Interviewer: A lone glutamate sits among the lysines, serines and threonines of this site on acyl-CoA thioester hydrolase from Gammaproteobacteria.

The target is: MHPTTSPIKKPFTLLLRVRYGECDAQQVVFNARYADYIDIAMTEYFRAAVGGFQELLDKGLDSQVVSLYIDWHSSAKFDDVLAITVSSTKVGNTSYGFEIVITDFKTQKLIAKSTTTYVMVDTQNYQKTSVPDWLREKLSSSPEIALINQAGVGV

The starting minibinder is: MRRLIAERLDENEYRAHDEETDEYYVAFISRNDSGLTAHIFYEDDDGDLYLVAIIEVDDADEDEYEIEAFDFELDRWVPAVLVIREN

Co-folded model of the target and the binder:
């Protein structure tokens, strides 16, 4: 049986090096720091996919995080390189979601899985507003730039 | 070419099997408005998971996909086919 292929795209990935200030005395990353890693990855995803958060602000729109779920599978340590993938999931009327997977870049060991949900708000009154069609379209496709290396490793 | 047969265990969790090597994998497969996202992991004897494939597919109404999967013995990415079976 021959597979019927659809276009397969590499998911957006941020490479990020764990720094000393993120770790406890055993050089293990504090669990709460993973929220920061996810926020950094989402910032770079929006830059790659839609031109960044300023594109929204210029149109009187802003994104607000309304939920973040993190499931930890293993630990990261000082000087590890995290590979953080971001995939768009559901785009609702006023909300849109992402699936994030964090692995060790060198070993590929699963560190954490996450889901996060954003809502679109109008910057004049900060009320929920519809996801505009242009954004819905951008979130429904993969960004052209699929890899951002902030870890200083050769790729 | 390696074939990974994924059968659903739960809403987004699948057990994938390579019948040639008799190896098993954990796969997380989600269908959404953008298509399909799959993350496939090798599970070692201690229960730790190691990434072997991440794919995104637009227009995901097929059940077989050509992918790249990491082969830990060869230490490189190799072509493979993901076969998704829904109950």
């Amino acid at each position: 049986m021959h597979p019927t292929t659809s276009p397969i795209k590499k998911p957006f990935t941020l490479l990020l090096r764990v720094r000393y200030g993120e770790c406890d005395a055993q050089q293990v990353v504090f669990n709460a720091r993973y929220a920061d890693y996810i926020d950094i990855a989402m910032t770079e995803y929006f830059r790659a996919a839609v031109g960044g958060f300023q594109e929204l602000l210029d149109k009187g729109l802003d994104s607000q995080v309304v939920s973040l779920y993190i499931d930890w599978h293993s630990s990261a340590k000082f000087d590890d390189v995290l590979a953080i993938t971001v995939s768009s999931t559901k785009v609702g009327n006023t909300s849109y979601g992402f699936e994030i997977v964090i692995t060790d870049f060198k070993t590929q060991k699963l560190i954490a899985k996450s889901t996060t949900t954003y809502v679109m708000v109008d910057t004049q009154n900060y009320q929920k507003t519809s996801v505009p069609d242009w954004l819905r379209e951008k979130l429904s496709s993969s960004p052209e730039i699929a890899l951002i290396n902030q870890a200083g490793v050769g790729v | 070419m390696r074939r990974l047969i994924a059968e659903r265990l739960d809403e987004n969790e699948y057990r994938a099997h390579d019948e040639e090597t008799d190896e098993y994998y954990v796969a997380f497969i989600s269908r959404n408005d953008s298509g399909l996202t799959a993350h496939i992991f090798y599970e070692d004897d201690d229960g730790d998971l190691y990434l072997v494939a991440i794919i995104e597919v637009d227009d995901a109404d097929e059940d077989e996909y050509e992918i790249e999967a990491f082969d830990f013995e060869l230490d490189r990415w190799v072509p493979a086919v993901l076969v998704i079976r829904e109950n």

How do they meet?

Designer: Every structure and outcome here is computed, with no binding measurements behind it. The binder's fifth strand makes backbone hydrogen bonds to target Lys9, Gln108 and Leu110, while neighbouring strands lie against the target's sheet. Each step modifies the best design so far, the reference.

Interviewer: Is the Tyr50Phe/Glu66Leu version a better binder than the starting design?

Designer: No, they are predicted to be on par, so the reference stays. Phe50 rests against target Gln108 and Lys109 as tyrosine does, suggesting the hydroxyl is dispensable. On strand six, Leu66 only grazes target Pro3, where glutamate packs.

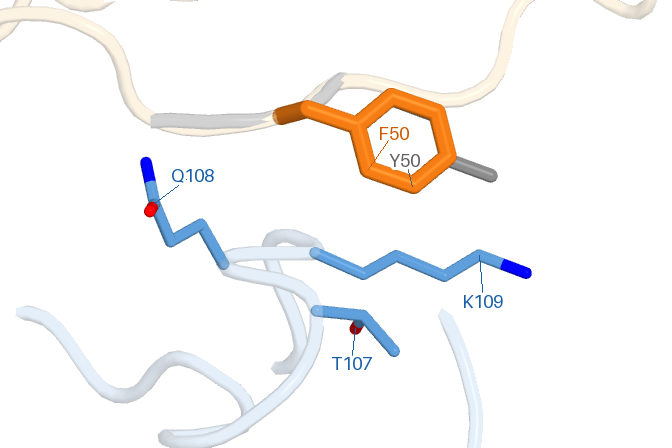
Tyr50Phe beside target Gln108 and Lys109, with the old side chain gray, the new one orange and target residues blue. Here and below, any dashes link polar atoms that lie close in one sampled model; some don't hold up in repeat predictions, and the text doesn't count them.

Interviewer: Tell me whether Asn32Asp/Val57Ser leaves binding better or worse.

Designer: Neither; predicted binding is about equal, and neither is kept. Binder loop residue 32 trades a hydrogen bond to target Ser88's backbone and contact with Thr89 for packing against Lys90. Binder residue 57 only brushes the target either way.

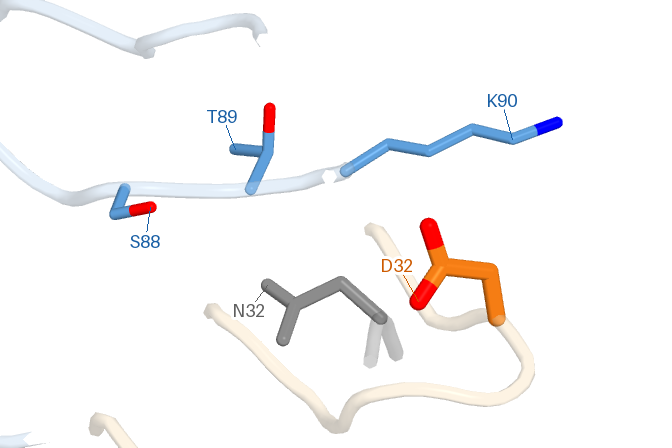
Asn32Asp with target Ser88, Thr89 and Lys90.

Interviewer: Is Glu64Leu/Glu66Ile good or bad news for binding?

Designer: Neutral news in the prediction, so the reference stands. These sixth-strand glutamates touch target Met1 and Pro3, and their hydrophobic replacements lose those contacts. The tip of the target's tail apparently contributes little.

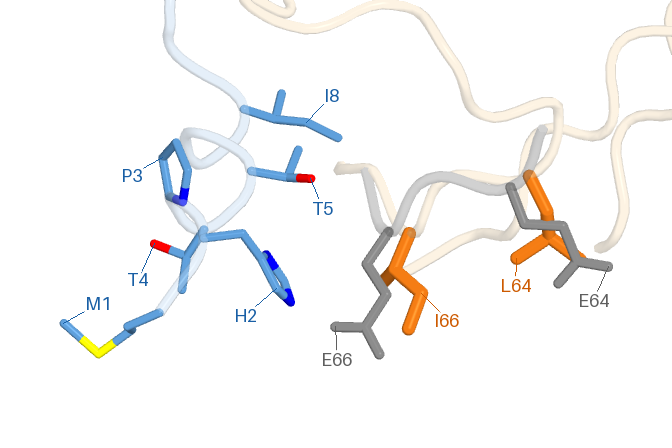
Glu64Leu/Glu66Ile near target Met1, Pro3 and Ile8.

Interviewer: Does Phe28Leu/Asp33Leu/Glu56Leu/Glu68Met make a better binder?

Designer: No, a poorer one is predicted, and it is dropped. Leu28 still meets target Lys113, and binder position 68 has little contact to lose. But Leu33 gives up a hydrogen bond to target Val91, and Leu56 loses those to Lys9, Ser87 and Ser142. Removing polar links plausibly hurts, though no single replacement can be blamed.

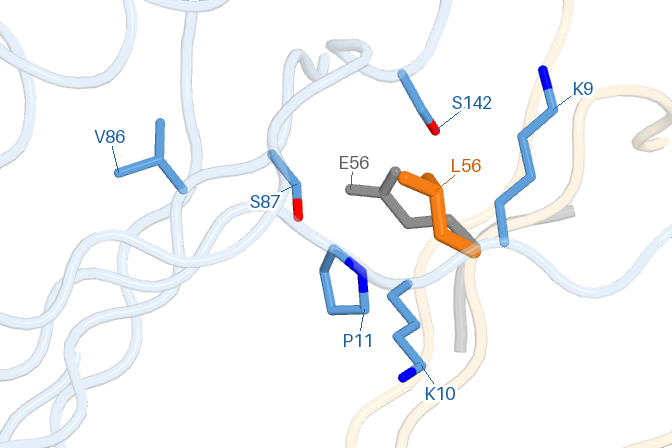
Glu56Leu among target Lys9, Pro11, Ser87 and Ser142.

Interviewer: Does Glu62Met/Glu68Val leave binding stronger or weaker?

Designer: Neither, by the prediction, so both are set aside. In its binder loop, Met62 leans on target Thr4 as glutamate does, while Val68 loses a faint touch on Lys10. Neither acid seems essential.

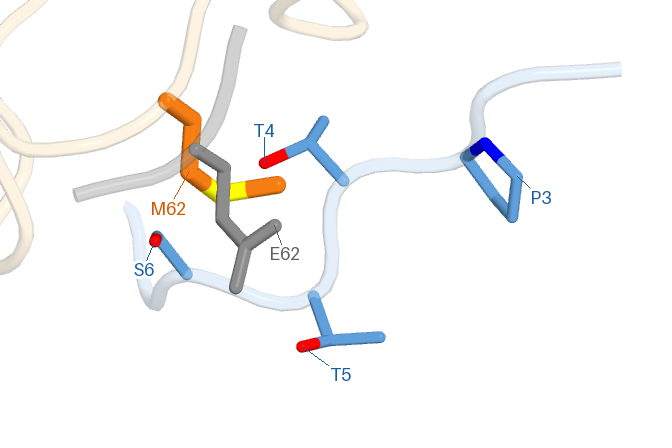
Glu62Met beside target Pro3 through Ser6.

Interviewer: What kind of news is Leu51Tyr/Val52Asn?

Designer: Bad news: predicted binding suffers greatly, and the pair is discarded. On strand five, Leu51 nestles against target Thr103. Tyrosine keeps the backbone pairing with target Gln108 but loses that packing, and the binder shifts, breaking its hydrogen bond and salt bridge to target Lys9. The ring may be too bulky, although Asn52, which like valine makes no lasting contact, could also unsettle the strand.

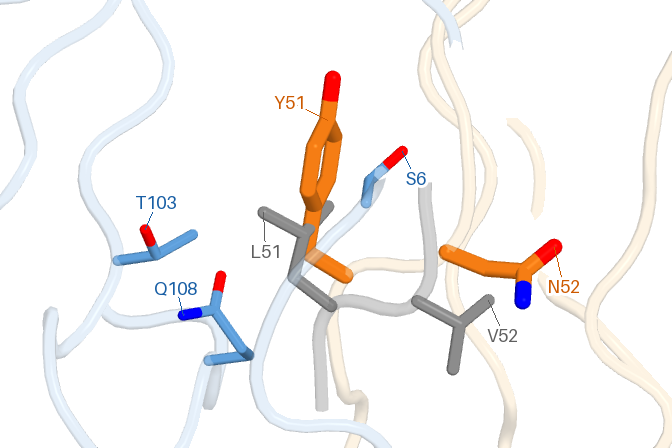
Leu51Tyr/Val52Asn with target Ser6, Thr103 and Gln108.

Interviewer: Is the Asp33Arg/Tyr50Arg version better than the reference?

Designer: No, it is predicted to be far poorer and is dropped. In the reference, Asp33 bonds to target Val91's backbone and Tyr50 lies against Gln108 and Lys109. The variant cannot be placed reliably, so its contacts are unknown. Repulsion from target Lys90 and Lys109 is one possibility.

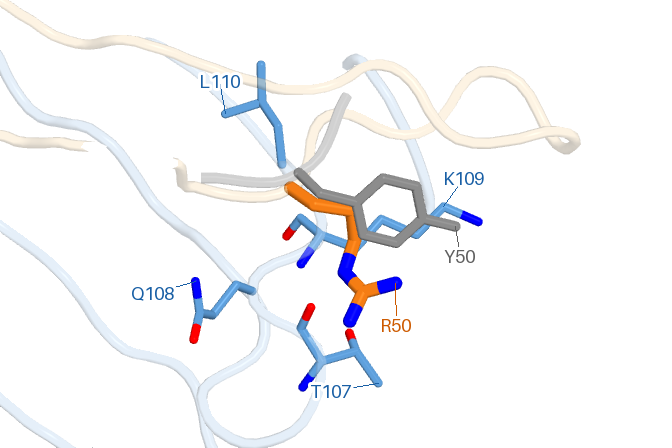
Tyr50Arg laid onto the reference pose, near target Gln108 and Lys109.

Interviewer: Tell me whether Ser30Arg/Trp77Gln binds better or worse.

Designer: Better, in the prediction, and it becomes the reference. On strand three, Ser30 scarcely reaches target Glu99, that lone glutamate, whereas the longer, positive arginine forms a salt bridge with it. Binder His39 now touches it too. On strand seven, Gln77 loses tryptophan's glancing contact with target Gln108. The bridge is the likelier cause, though the two replacements are never separated.

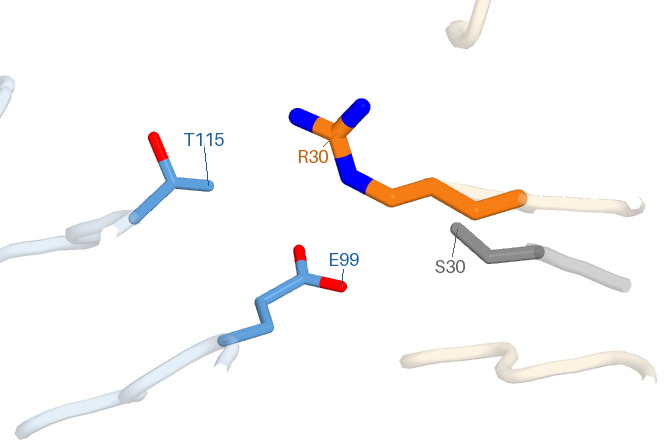
Ser30Arg with target Glu99 and Thr115.

Interviewer: Is Asp48Glu/Ile54Val good or bad news?

Designer: Neutral news for modelled binding, so neither is carried forward. Both sit on strand five. Glu48 preserves the salt bridge to target Lys109, and the smaller Val54 keeps target Pro11 while losing Thr85, a contact that appears expendable.

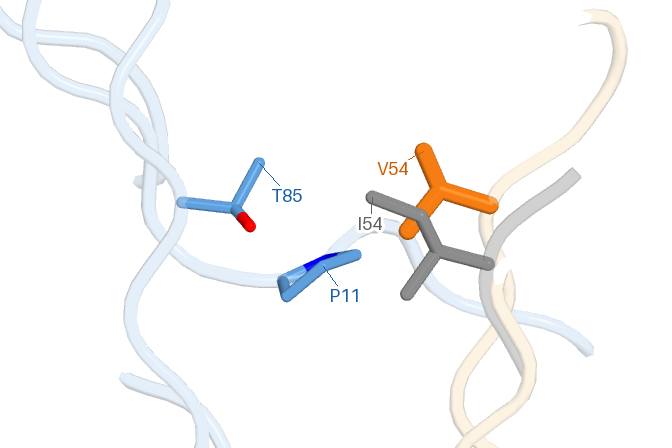
Ile54Val beside target Pro11 and Thr85.

Interviewer: Does Glu56Arg/Phe70Met improve on the reference?

Designer: No, they are computed to be level, and the reference holds. Arg56 keeps the backbone pairing with target Lys9 and swaps a hydrogen bond to Ser87 for bonds to the backbones of Ser88 and Ser140. This polar patch seems to accept either charge. Met70 loses only a marginal contact with target Gln108.

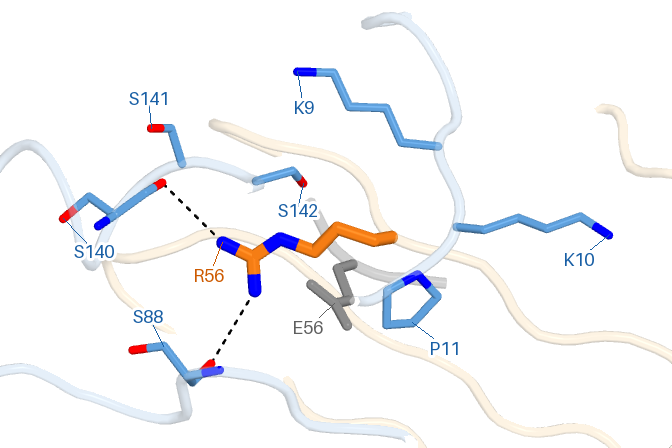
Glu56Arg among target Lys9, Ser88 and Ser140.

Interviewer: Does Asp48Ser/Tyr50His leave binding better or worse?

Designer: Neither; expected binding is about equal, and the reference is unchanged. Ser48 gives up the salt bridge to target Lys109. His50 still lies against that lysine and exchanges packing on target Gln108 for a hydrogen bond to Thr107's backbone, which may compensate.

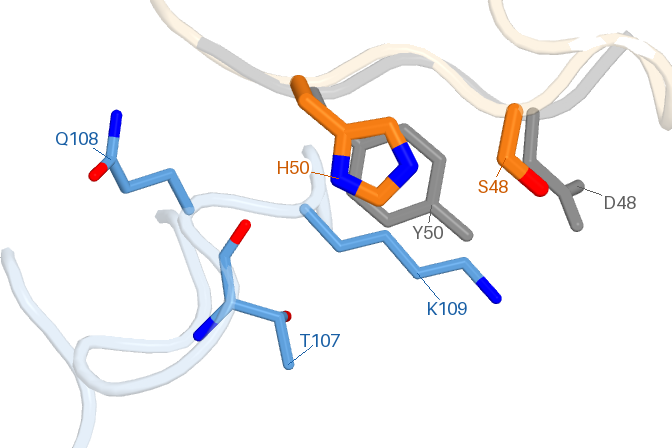
Asp48Ser/Tyr50His with target Thr107, Gln108 and Lys109.

Interviewer: What is the news on Tyr50Asp/Glu56Arg?

Designer: Bad: predicted binding falls sharply, and the pair is rejected. No dependable bound arrangement emerges to explain it. Since Arg56 is tolerated in an earlier step, suspicion falls on Asp50, which has no ring to lay against target Gln108 and Lys109 and generally suits strands poorly.

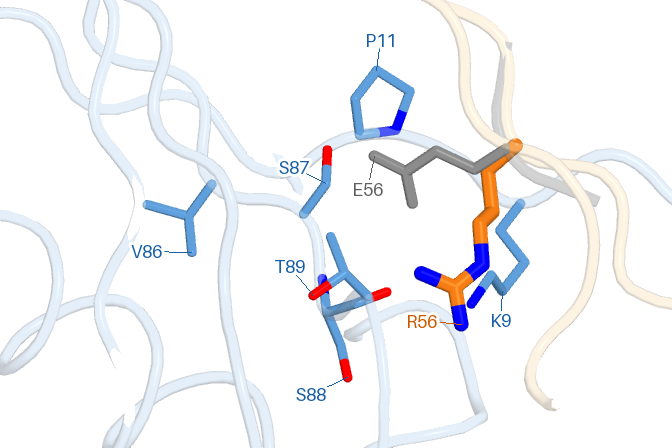
Glu56Arg laid onto the reference pose, near target Lys9, Pro11 and Ser87.

Interviewer: Is the Glu56Gln/Glu62Pro version a better binder?

Designer: Yes, it is predicted to be better and becomes the reference. Gln56 keeps the backbone pairing with target Lys9 and hydrogen-bonds to Ser88's backbone in place of Ser87. Its amide can donate a hydrogen bond, as charged glutamate cannot. Pro62 lets go of target Thr4 but might stiffen its own loop, so either replacement could be responsible.

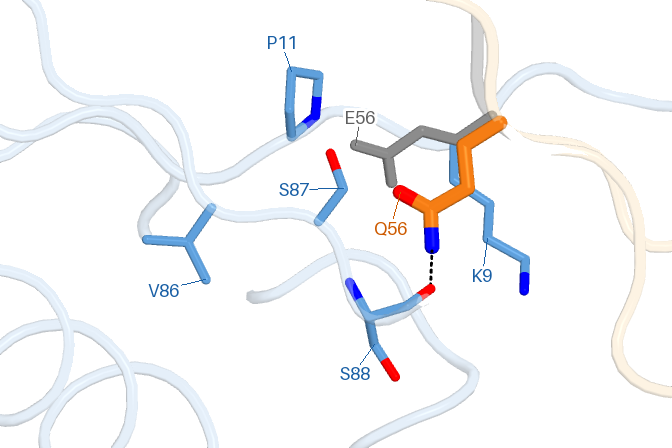
Glu56Gln with target Lys9, Ser87 and Ser88.

Interviewer: Tell me whether His39Tyr/Glu66Ile leaves binding better or worse.

Designer: Far worse, as modelled, so it is dropped. On strand four, His39 sits against target Glu99 and Val101. Tyrosine keeps Val101 and bonds to target Thr85 and Ser87, but the binder shifts and loses contacts with target Thr89, Lys90 and Val91. Ile66 loses target Pro3, as it does harmlessly earlier, so the larger ring at 39 probably displaces the binder despite its new hydrogen bonds.

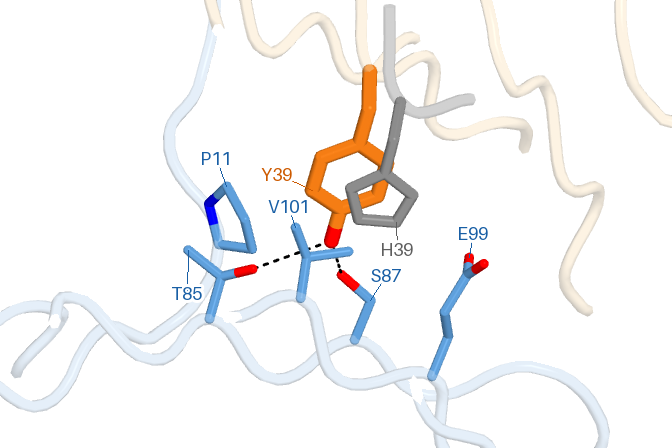
His39Tyr among target Thr85, Ser87, Glu99 and Val101.

Interviewer: Is Ala53Ile/Gln56Leu good or bad news?

Designer: Bad news: computed binding drops steeply, and the reference stays. Leu56 retains the backbone pairing with target Lys9, but its side chain cannot bond to Ser88, and contacts with target Thr89 through Val91 disappear again. Binder residue 53 makes no stable contact in either form, though added bulk could act indirectly. Both steps containing Leu56 fare worse, hinting that this position prefers a polar group.

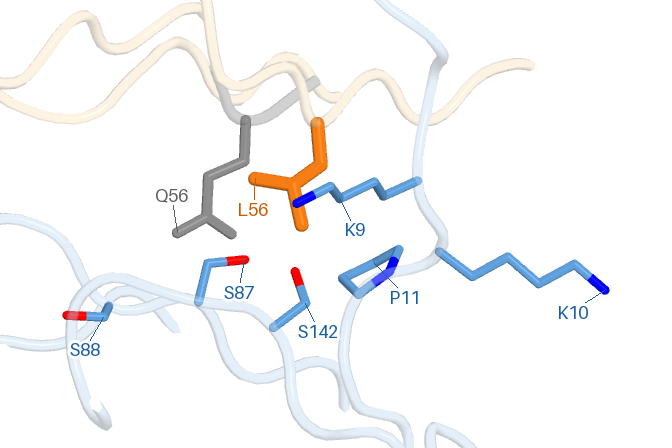
Gln56Leu beside target Lys9, Pro11 and Ser88.

Interviewer: Does Ser34Leu/Asp48Glu/Ile54Ala/Ile55Leu make a better binder?

Designer: Yes, a better one is predicted, and all four are kept. In the binder's loop, Ser34 touches target Lys90 and bonds to Val91's backbone; leucine instead spreads across Ser88, Thr89, Lys90 and Ser140, presumably against their carbon atoms. Glu48 retains the bridge to target Lys109, Ala54 keeps Pro11 but loses Thr85, and Leu55 stays on Ile8. The binder shifts, bringing its His39 to target Thr85, its Phe41 to Thr103 and its Tyr65 to Ile8. Leu34's broader packing may help, but its share is not isolated.

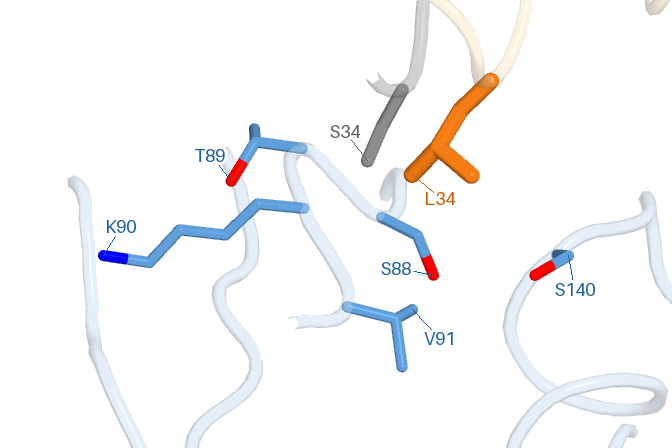
Ser34Leu with target Ser88 through Val91 and Ser140.

Interviewer: Which design is best overall?

Designer: That one, carrying Ser30Arg/Ser34Leu/Asp48Glu/Ile54Ala/Ile55Leu/Glu56Gln/Glu62Pro/Trp77Gln. It is predicted to bind far better than the start, with a confidently modelled interface.

Its sequence is: MRRLIAERLDENEYRAHDEETDEYYVAFIRRNDLGLTAHIFYEDDDGELYLVAALQVDDADPDEYEIEAFDFELDRQVPAVLVIREN

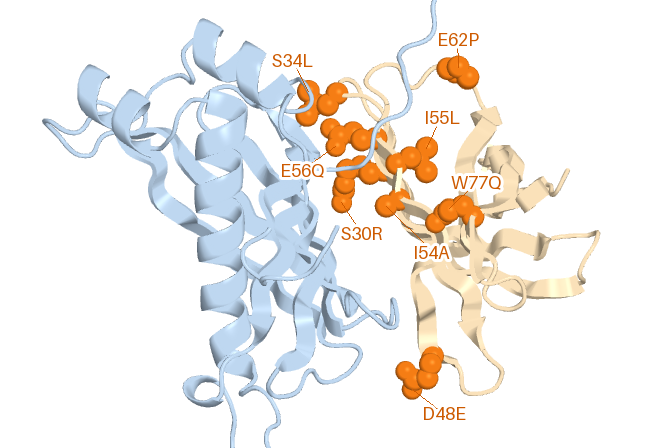
The final complex, with the target pale blue, the binder pale orange and side chains that differ from the start as orange spheres.

Interviewer: What does this target want from a binder?

Designer: The predictions favor a strand whose positions 49, 51 and 56 pair with the backbones of target Leu110, Gln108 and Lys9. Along it, they favor a ring at 50, leucine at 51 against target Thr103, an aliphatic residue at 55 against Ile8, and a polar side chain at 56, with glutamine in the best design. Binder position 48 accepts either acid, and 54 can be small. Over the target's sheet, they favor Arg30 facing target Glu99, Leu34 beside Thr89, and His39 on Val101.

They disfavor designs with arginine or aspartate at binder position 50, tyrosine at 39 or 51, or leucine at 56, and show no gain from hydrophobic replacements at 64 and 66. Every step combines replacements, so each single-position preference remains an inference.